# Mutating a minibinder against the bacterial protein annotated "RNA signal recognition particle 4.5S RNA"

The starting design was a 67-residue minibinder that set its helix and two strands against a target helix, the long loop after it and a nearby strand. The target, a bacterial protein despite its name, was annotated "RNA signal recognition particle 4.5S RNA".

Target: MSYIDGFVVAVPVANREAYLALAERAAEVFMENGALRTVEAWGDDVPEGKVTDFRRAVAAKPEEVVVFSWIEWPSKAVRDAAMPKVMEDPRMPQPGEAAIPFDGKRMIYGGFQPILDRAKGGA

Starting design: GKKPRRRRIKVDPYQDPKYGLVFILTLEEENDDGEWVPVRSVTYKHPGGTPSSLPPKYFEFLELVNN

In silico complex, binder last:
Amino acid sequence: MSYIDGFVVAVPVANREAYLALAERAAEVFMENGALRTVEAWGDDVPEGKVTDFRRAVAAKPEEVVVFSWIEWPSKAVRDAAMPKVMEDPRMPQPGEAAIPFDGKRMIYGGFQPILDRAKGGA
Amino acid sequence: GKKPRRRRIKVDPYQDPKYGLVFILTLEEENDDGEWVPVRSVTYKHPGGTPSSLPPKYFEFLELVNN
């Protein structure tokens, strides 16, 4: 059964290219450590909710866009073994390097077990 | 007097008999002999410890050591 890590982060619009460059490096690390797929989705039509919404979840500022991202793993076991290796990989943010292109304190993250998983075109 | 010393964060998971899965995050600095020397460590313990808490804790530690 597959397993998913999900991310929501507020990214200043001005930092889109820097964010993509970081995401490209991180994606390489994920895939090398057994991830099947990773997606970074730049907020386009993100409505304001009456109680909550994506922007409120990460305290997005007016100049920021919400990025909705995830990693698909073949199993939780693969993901659990991979995550320490991923985080210490030199392609991930390192001490003393330029600031990451978003406020890490406002990022939200979690691991999810799919309970419904359908794909178009399965024969 | 050379180039700035390289720094990295090591992540060492292990199974603790009392706390379950824990993570030791260590800031290391490369010395003049090319050896990586630990300079600061923090241990994260969670009841039922899970890898899912590692990314937020890594970023928390990264911010701490960059200040």
């Amino acid at each position: 059964m597959s397993y998913i890590d999900g991310f929501v982060v507020a990214v200043p619009v001005a930092n889109r290219e820097a964010y993509l460059a970081l995401a490209e490096r991180a994606a390489e690390v994920f895939m090398e450590n057994g991830a099947l797929r990773t997606v970074e989705a730049w907020g386009d039509d993100v409505p304001e909710g009456k109680v909550t919404d994506f922007r409120r979840a990460v305290a997005a500022k007016p100049e920021e866009v919400v990025v909705f991202s995830w990693i698909e793993w073949p199993s939780k076991a693969v993901r659990d073994a991979a995550m320490p290796k991923v985080m210490e990989d030199p392609r991930m943010p390192q001490p003393g390097e330029a600031a990451i292109p978003f406020d890490g304190k406002r990022m939200i993250y979690g691991g999810f077990q799919p309970i419904l998983d359908r794909a178009k075109g399965g024969a | 007097g050379k180039k700035p010393r390289r720094r990295r964060i090591k992540v060492d998971p292990y199974q603790d008999p009392k706390y379950g899965l824990v993570f030791i995050l260590t800031l290391e600095e490369e010395n003049d002999d090319g050896e990586w020397v630990p300079v600061r460590s923090v241990t994260y313990k969670h009841p039922g410890g899970t890898p899912s808490s590692l990314p937020p804790k890594y970023f928390e530690f990264l911010e701490l050591v960059n200040n």

Along the binder's helix, Pro51, Leu54, Pro55, Pro56 and Tyr58 covered target Asp80, Met83, Pro84, Met87 and Tyr109, while Phe59, Leu62, Glu63, Val65 and Asn66 met the target stretch from Pro93 to Met107. From the strands, Arg7, Ile9 and Leu27 gathered around target Pro95, and Val11 and Pro13 rested on target Pro84.

Structures and outcomes were computed, not measured, with each effect judged by comparing predicted interfaces. All mutations were in the binder.

## Tyr58Thr

Tyr58Thr sent computed binding sharply down from the start. The helix tyrosine had lain against target Met87 and hydrogen-bonded to the backbone of Met87 and Pro93. Threonine was probably too short to do either, though the variant could not be placed reliably.

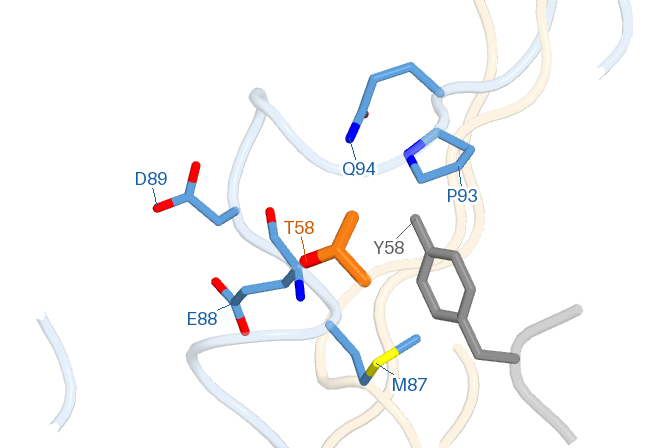
Tyr58Thr laid onto the earlier pose, with the old side chain gray, the new one orange and target residues, including Met87 and Pro93, blue. Throughout, dashed lines are the polar contacts of just the one model drawn; only those that persist from model to model count as bonds in the text.

## Glu28Leu + Glu63Asp

With Glu28Leu + Glu63Asp, computed binding went up, and the pair became the running best. On the helix, Asp63 kept the salt bridge to target Lys105 without glutamate's packing, and Ser52 gained contact with target Gly110. Position 28, on the second strand, had no lasting target contact before or after. Neither mutation could be credited separately.

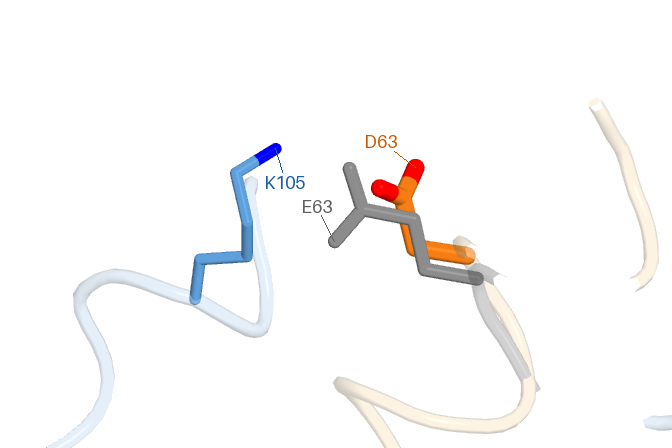
Glu63Asp beside target Lys105.

## Pro55Phe + Asp63Leu

Pro55Phe + Asp63Leu brought computed binding far down and left no dependable pose. Pro55 had nestled against target Met83, Met87 and Tyr109, where phenylalanine may have been too bulky, and leucine could not replace the salt bridge to target Lys105. Either change could have been responsible.

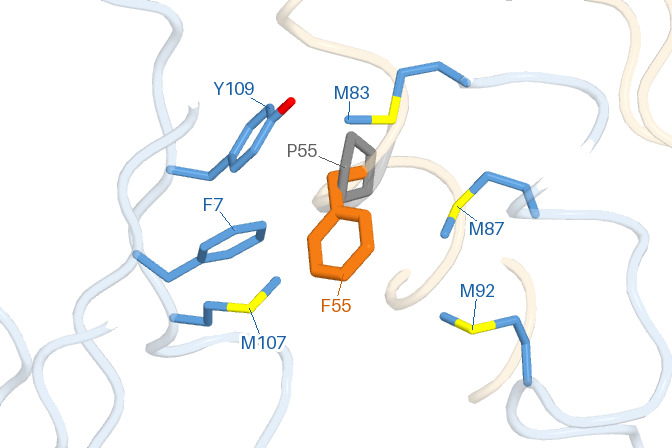
Pro55Phe among target Phe7, Met83, Met87 and Tyr109.

## Pro51Tyr

Pro51Tyr raised computed binding and was carried forward. Early in the helix, proline had touched target Asp80 and Met83; tyrosine kept both and reached Pro84, although binder Phe23 lost its contact there. The broad ring plausibly covered the target helix more fully.

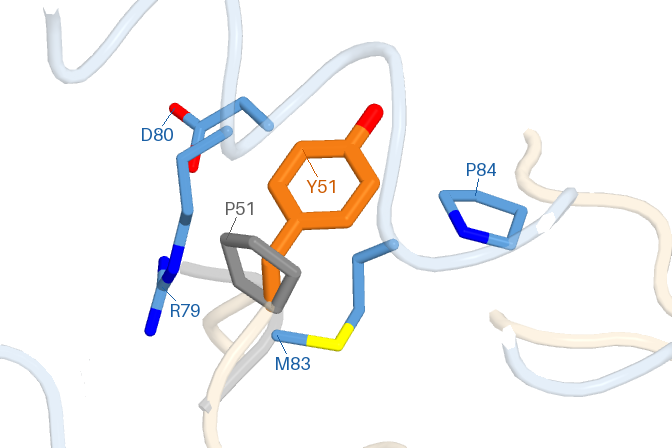
Pro51Tyr against target Asp80, Met83 and Pro84.

## Lys10Glu

Computed binding fell steeply with Lys10Glu. This first-strand lysine had only grazed target Glu88, but a negative charge there may have repelled that glutamate. The variant's placement was too uncertain to confirm this.

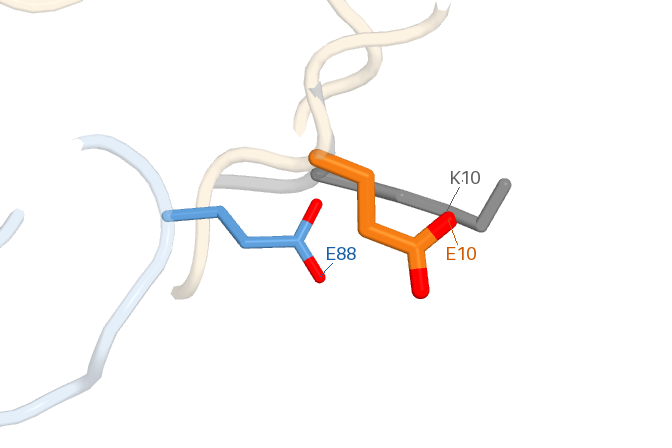
Lys10Glu laid onto the earlier pose, near target Glu88.

## Leu54Ile + Pro55Met

Leu54Ile + Pro55Met took computed binding down by a wide margin. Ile54 held target Met83 and Met87 but lost Pro84, as did binder Val11, while Met55 traded target Met83 for Met107. Both replacements were hydrophobic, suggesting that shape mattered on this part of the helix, though their effects were not separated.

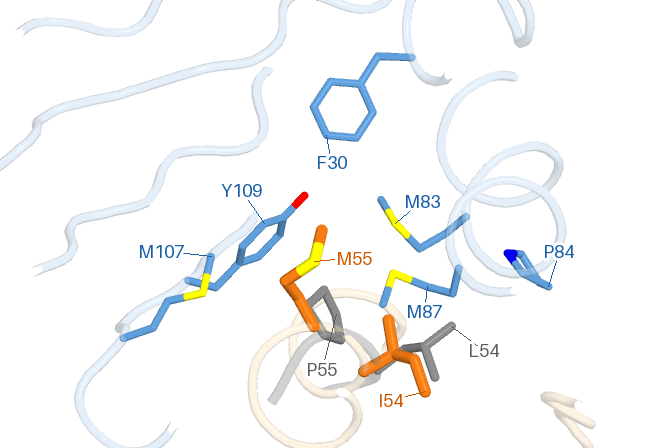
Leu54Ile + Pro55Met with target Met83, Pro84, Met87, Met107 and Tyr109.

## Leu62Tyr

Leu62Tyr caused a large drop in computed binding. The helix leucine had fitted against target Pro93, Gln94 and Pro95. No trustworthy pose emerged with tyrosine, whose rigid ring may have crowded that loop.

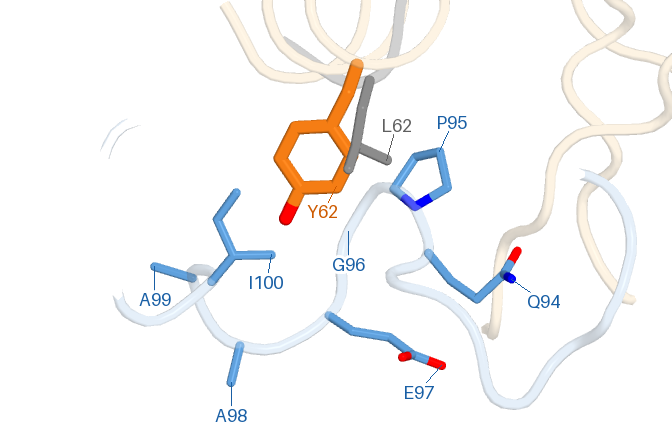
Leu62Tyr by the target loop from Gln94 to Ile100.

## Tyr58Arg

With Tyr58Arg, computed binding went far down and the pose became uncertain. Tyrosine had joined packing against target Met87 with a hydrogen bond to the Pro93 backbone. Since long arginine and short threonine both fared badly, the aromatic ring with its terminal hydroxyl probably mattered more than reach alone.

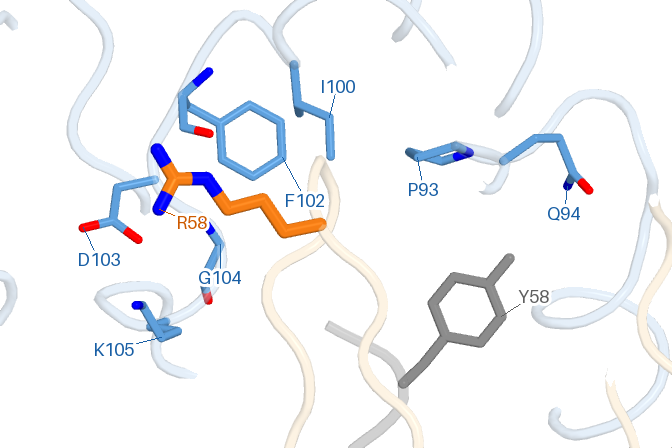
Tyr58Arg laid onto the earlier pose, near target Pro93, Ile100 and Phe102.

## Pro55Gln

Pro55Gln lowered computed binding. Glutamine kept target Met87 and reached Met107, but gave up Met83 and Tyr109. Binder Tyr51, Ser52 and Phe59 also lost contact with target Met83, Gly110 and Gly104, respectively, suggesting that the longer, polar side chain disturbed the seating of the helix.

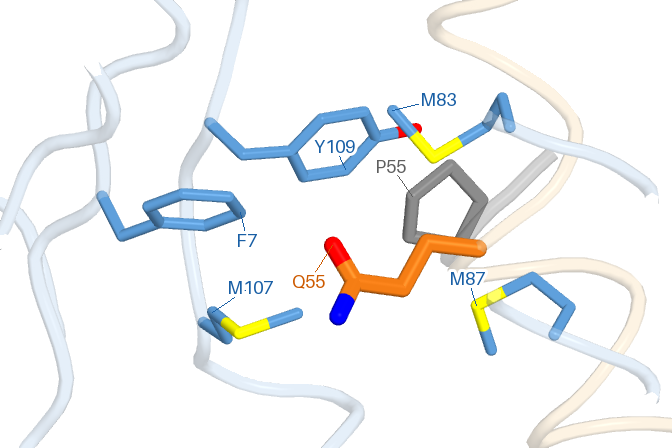
Pro55Gln among target Met83, Met87, Met107 and Tyr109.

## Gly49Ile

Computed binding went up with Gly49Ile, which joined the running best. Neither residue at this loop position touched the target consistently, so contacts did not explain the gain. Replacing flexible glycine may have steadied the approach to the helix.

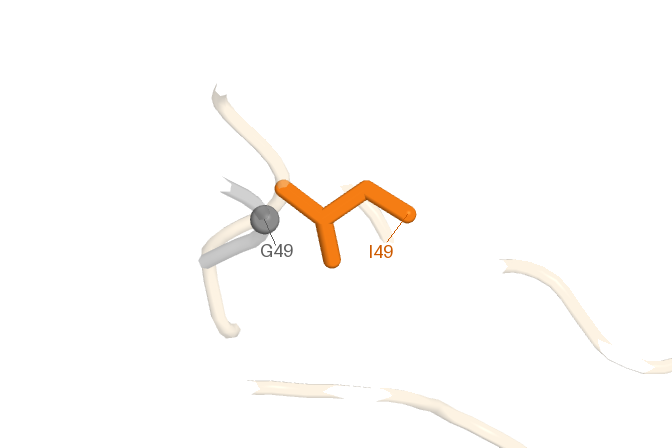
Gly49Ile, with no target residue close enough to draw.

## Arg7Thr + Lys18Glu

Arg7Thr + Lys18Glu left computed binding about level and was not kept. On the first strand, arginine had rested on target Pro95, whereas threonine only brushed Gln94 and Pro95. The charge reversal at loop position 18 lay outside the interface.

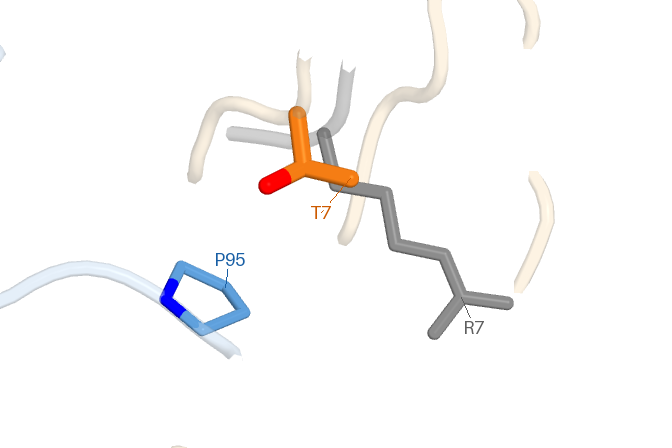
Arg7Thr, from the paired variant, beside target Pro95.

## Arg7Thr

Arg7Thr alone made no appreciable difference to computed binding, and Arg7 stayed. Threonine lay against target Pro95 as arginine had, so this contact apparently needed neither length nor positive charge.

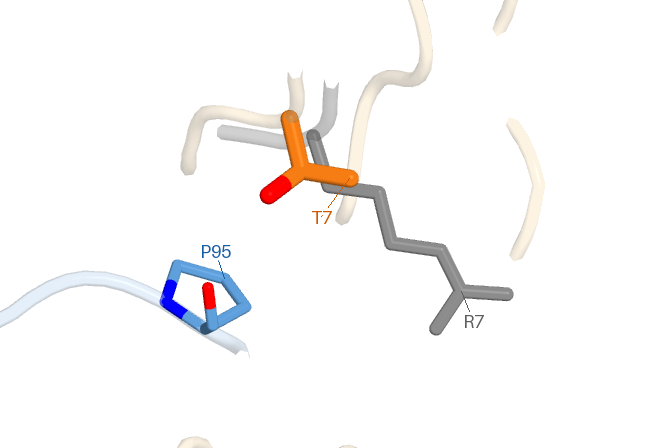
Arg7Thr beside target Pro95.

## Ile9Val + Tyr51Glu

Ile9Val + Tyr51Glu drove computed binding sharply down, with no reliable placement. Valine shortened a strand side chain that had touched target Pro95. Glutamate removed the ring covering target Asp80, Met83 and Pro84, and may have been repelled by Asp80. The share of each mutation remained unknown.

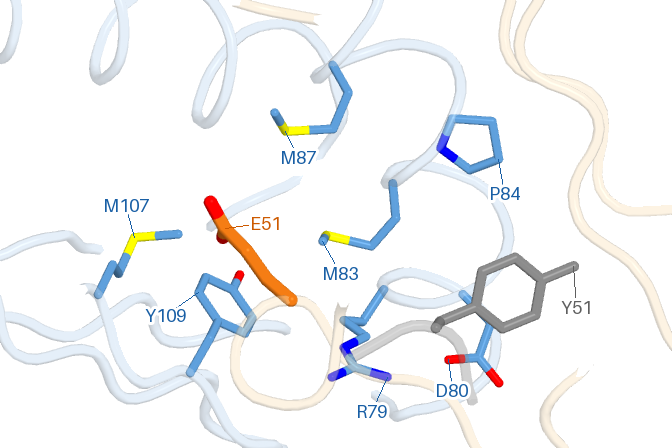
Tyr51Glu laid onto the earlier pose, near target Asp80, Met83 and Pro84.

## Leu27Arg

Computed binding dropped heavily with Leu27Arg. The second-strand leucine had leaned on target Pro95, but arginine found no stable partner. The binder shifted, parting its Pro55 from target Met83 and its Pro56 from target Met107. A charge probably suited the nonpolar cluster around Pro95 poorly.

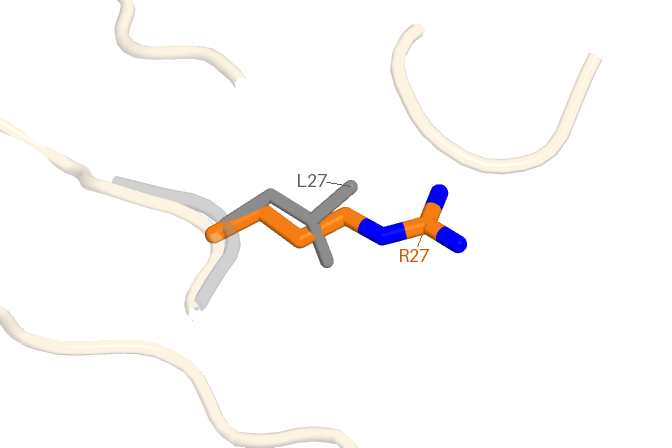
Leu27Arg with the old binder laid onto the new pose and no target residue near enough to draw.

## Lys10Arg

Lys10Arg held computed binding roughly steady and was not adopted at this step. Arginine skimmed target Glu88 just as lysine had. Set beside Lys10Glu, this suggested that charge mattered more here than exact shape.

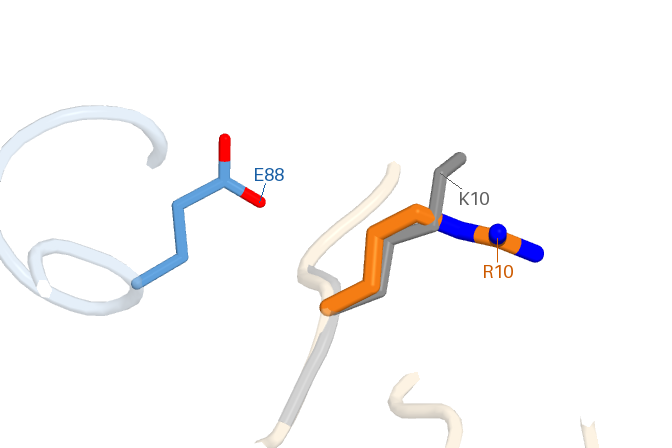
Lys10Arg near target Glu88.

## Lys10Arg + Lys57Leu

Lys10Arg + Lys57Leu moved computed binding up, and both entered the running best. Arg10 still only grazed target Glu88, and helix position 57 made no persistent target contact with either side chain. Because Lys10Arg alone had been neutral, the gain pointed to Leu57, by itself or together with Arg10, although the contacts offered no reason.

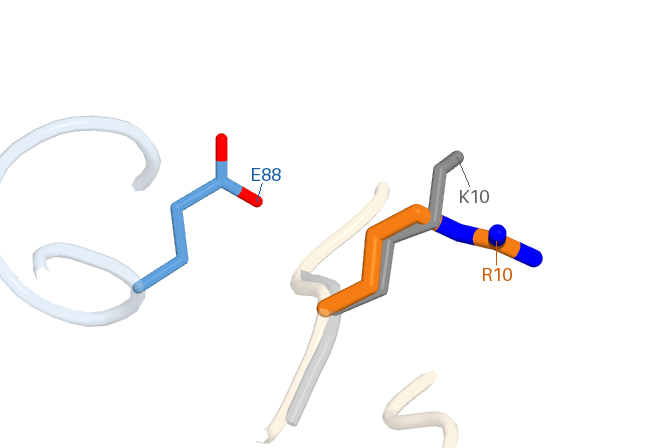
Lys10Arg, from the paired variant, near target Glu88.

## Pro55Tyr

Computed binding went down with Pro55Tyr. Tyrosine retained target Met83, Met87 and Tyr109 and added Phe7. However, binder Ser52 lost target Gly110, and binder Phe59 exchanged target Pro93 and Phe102 for Ile100. The ring seemed to fit at the expense of its helix neighbours.

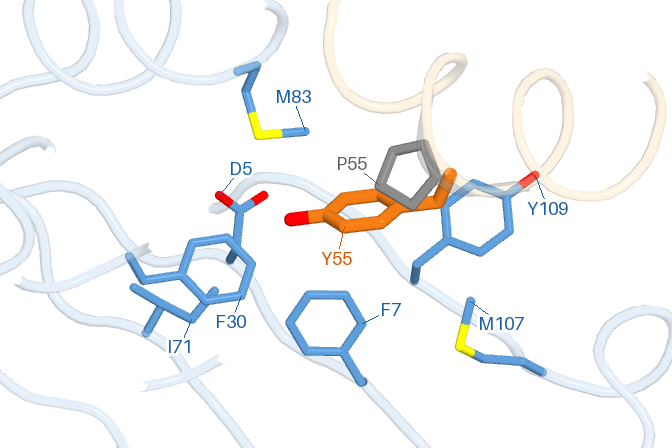
Pro55Tyr among target Phe7, Met83, Met107 and Tyr109.

## Asp12Glu

Asp12Glu left computed binding essentially unchanged and was set aside. Neither acid at this strand position engaged the target steadily. Packing between binder Asp63 and target Lys105, and between binder Val65 and target Pro95, lapsed without evident cost.

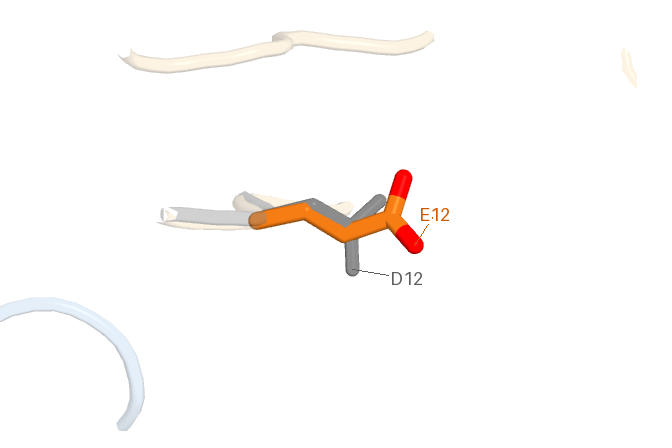
Asp12Glu, with no target residue within drawing range.

## Leu62Met

After Leu62Met, computed binding was about the same, so leucine remained. Methionine met the same target residues, Pro93, Gln94, Pro95 and Ile100, though binder Val65 slipped off Pro95. Its flexible, nonpolar chain presumably adapted to a space that tyrosine could not.

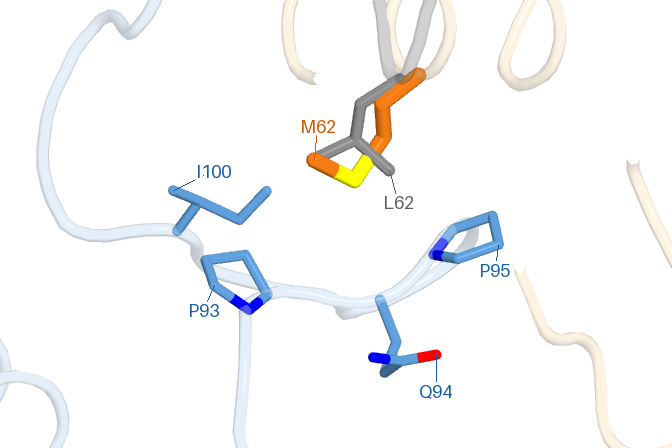
Leu62Met against target Pro93, Gln94, Pro95 and Ile100.

## Lys10Arg + Glu28Leu + Gly49Ile + Pro51Tyr + Lys57Leu + Glu63Asp

The overall best design carried these six mutations. Its computed binding was far above that of the start, and its interface was predicted with confidence.

Final design: GKKPRRRRIRVDPYQDPKYGLVFILTLLEENDDGEWVPVRSVTYKHPGITYSSLPPLYFEFLDLVNN

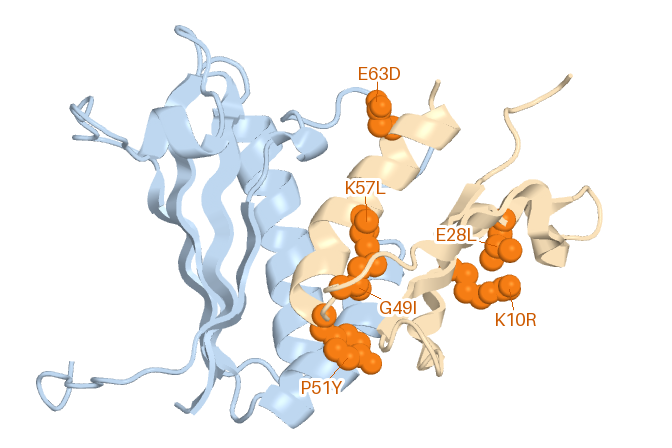
The final complex, with the target pale blue, the binder pale orange and side chains that differ from the start as orange spheres.

## What the predictions favored

The predictions favored a closely fitted, mostly nonpolar helix face. Over target Met83, Pro84, Met87 and Tyr109, that meant tyrosine at binder position 51, leucine at 54, compact proline at 55 and tyrosine at 58, which also bonded to the target backbone. Binder Phe59 and either leucine or methionine at 62 covered the target's long loop, while binder Ile9 and Leu27 met target Pro95 from the strands.

Polar contacts bordered this core: binder Ser52 with target Arg79 and Gly111, Asp63 with target Lys105, Asn66 with target Gly96, and the Val11 backbone with target Glu88. Either positive residue suited binder position 10. Gains also accompanied hydrophobic residues at 28, 49 and 57, outside the contact surface, though only Ile49 was tested alone.

The predictions argued against larger side chains at 55, threonine or arginine at 58, tyrosine at 62, arginine at 27, and a negative charge near target Glu88 or, less certainly, Asp80.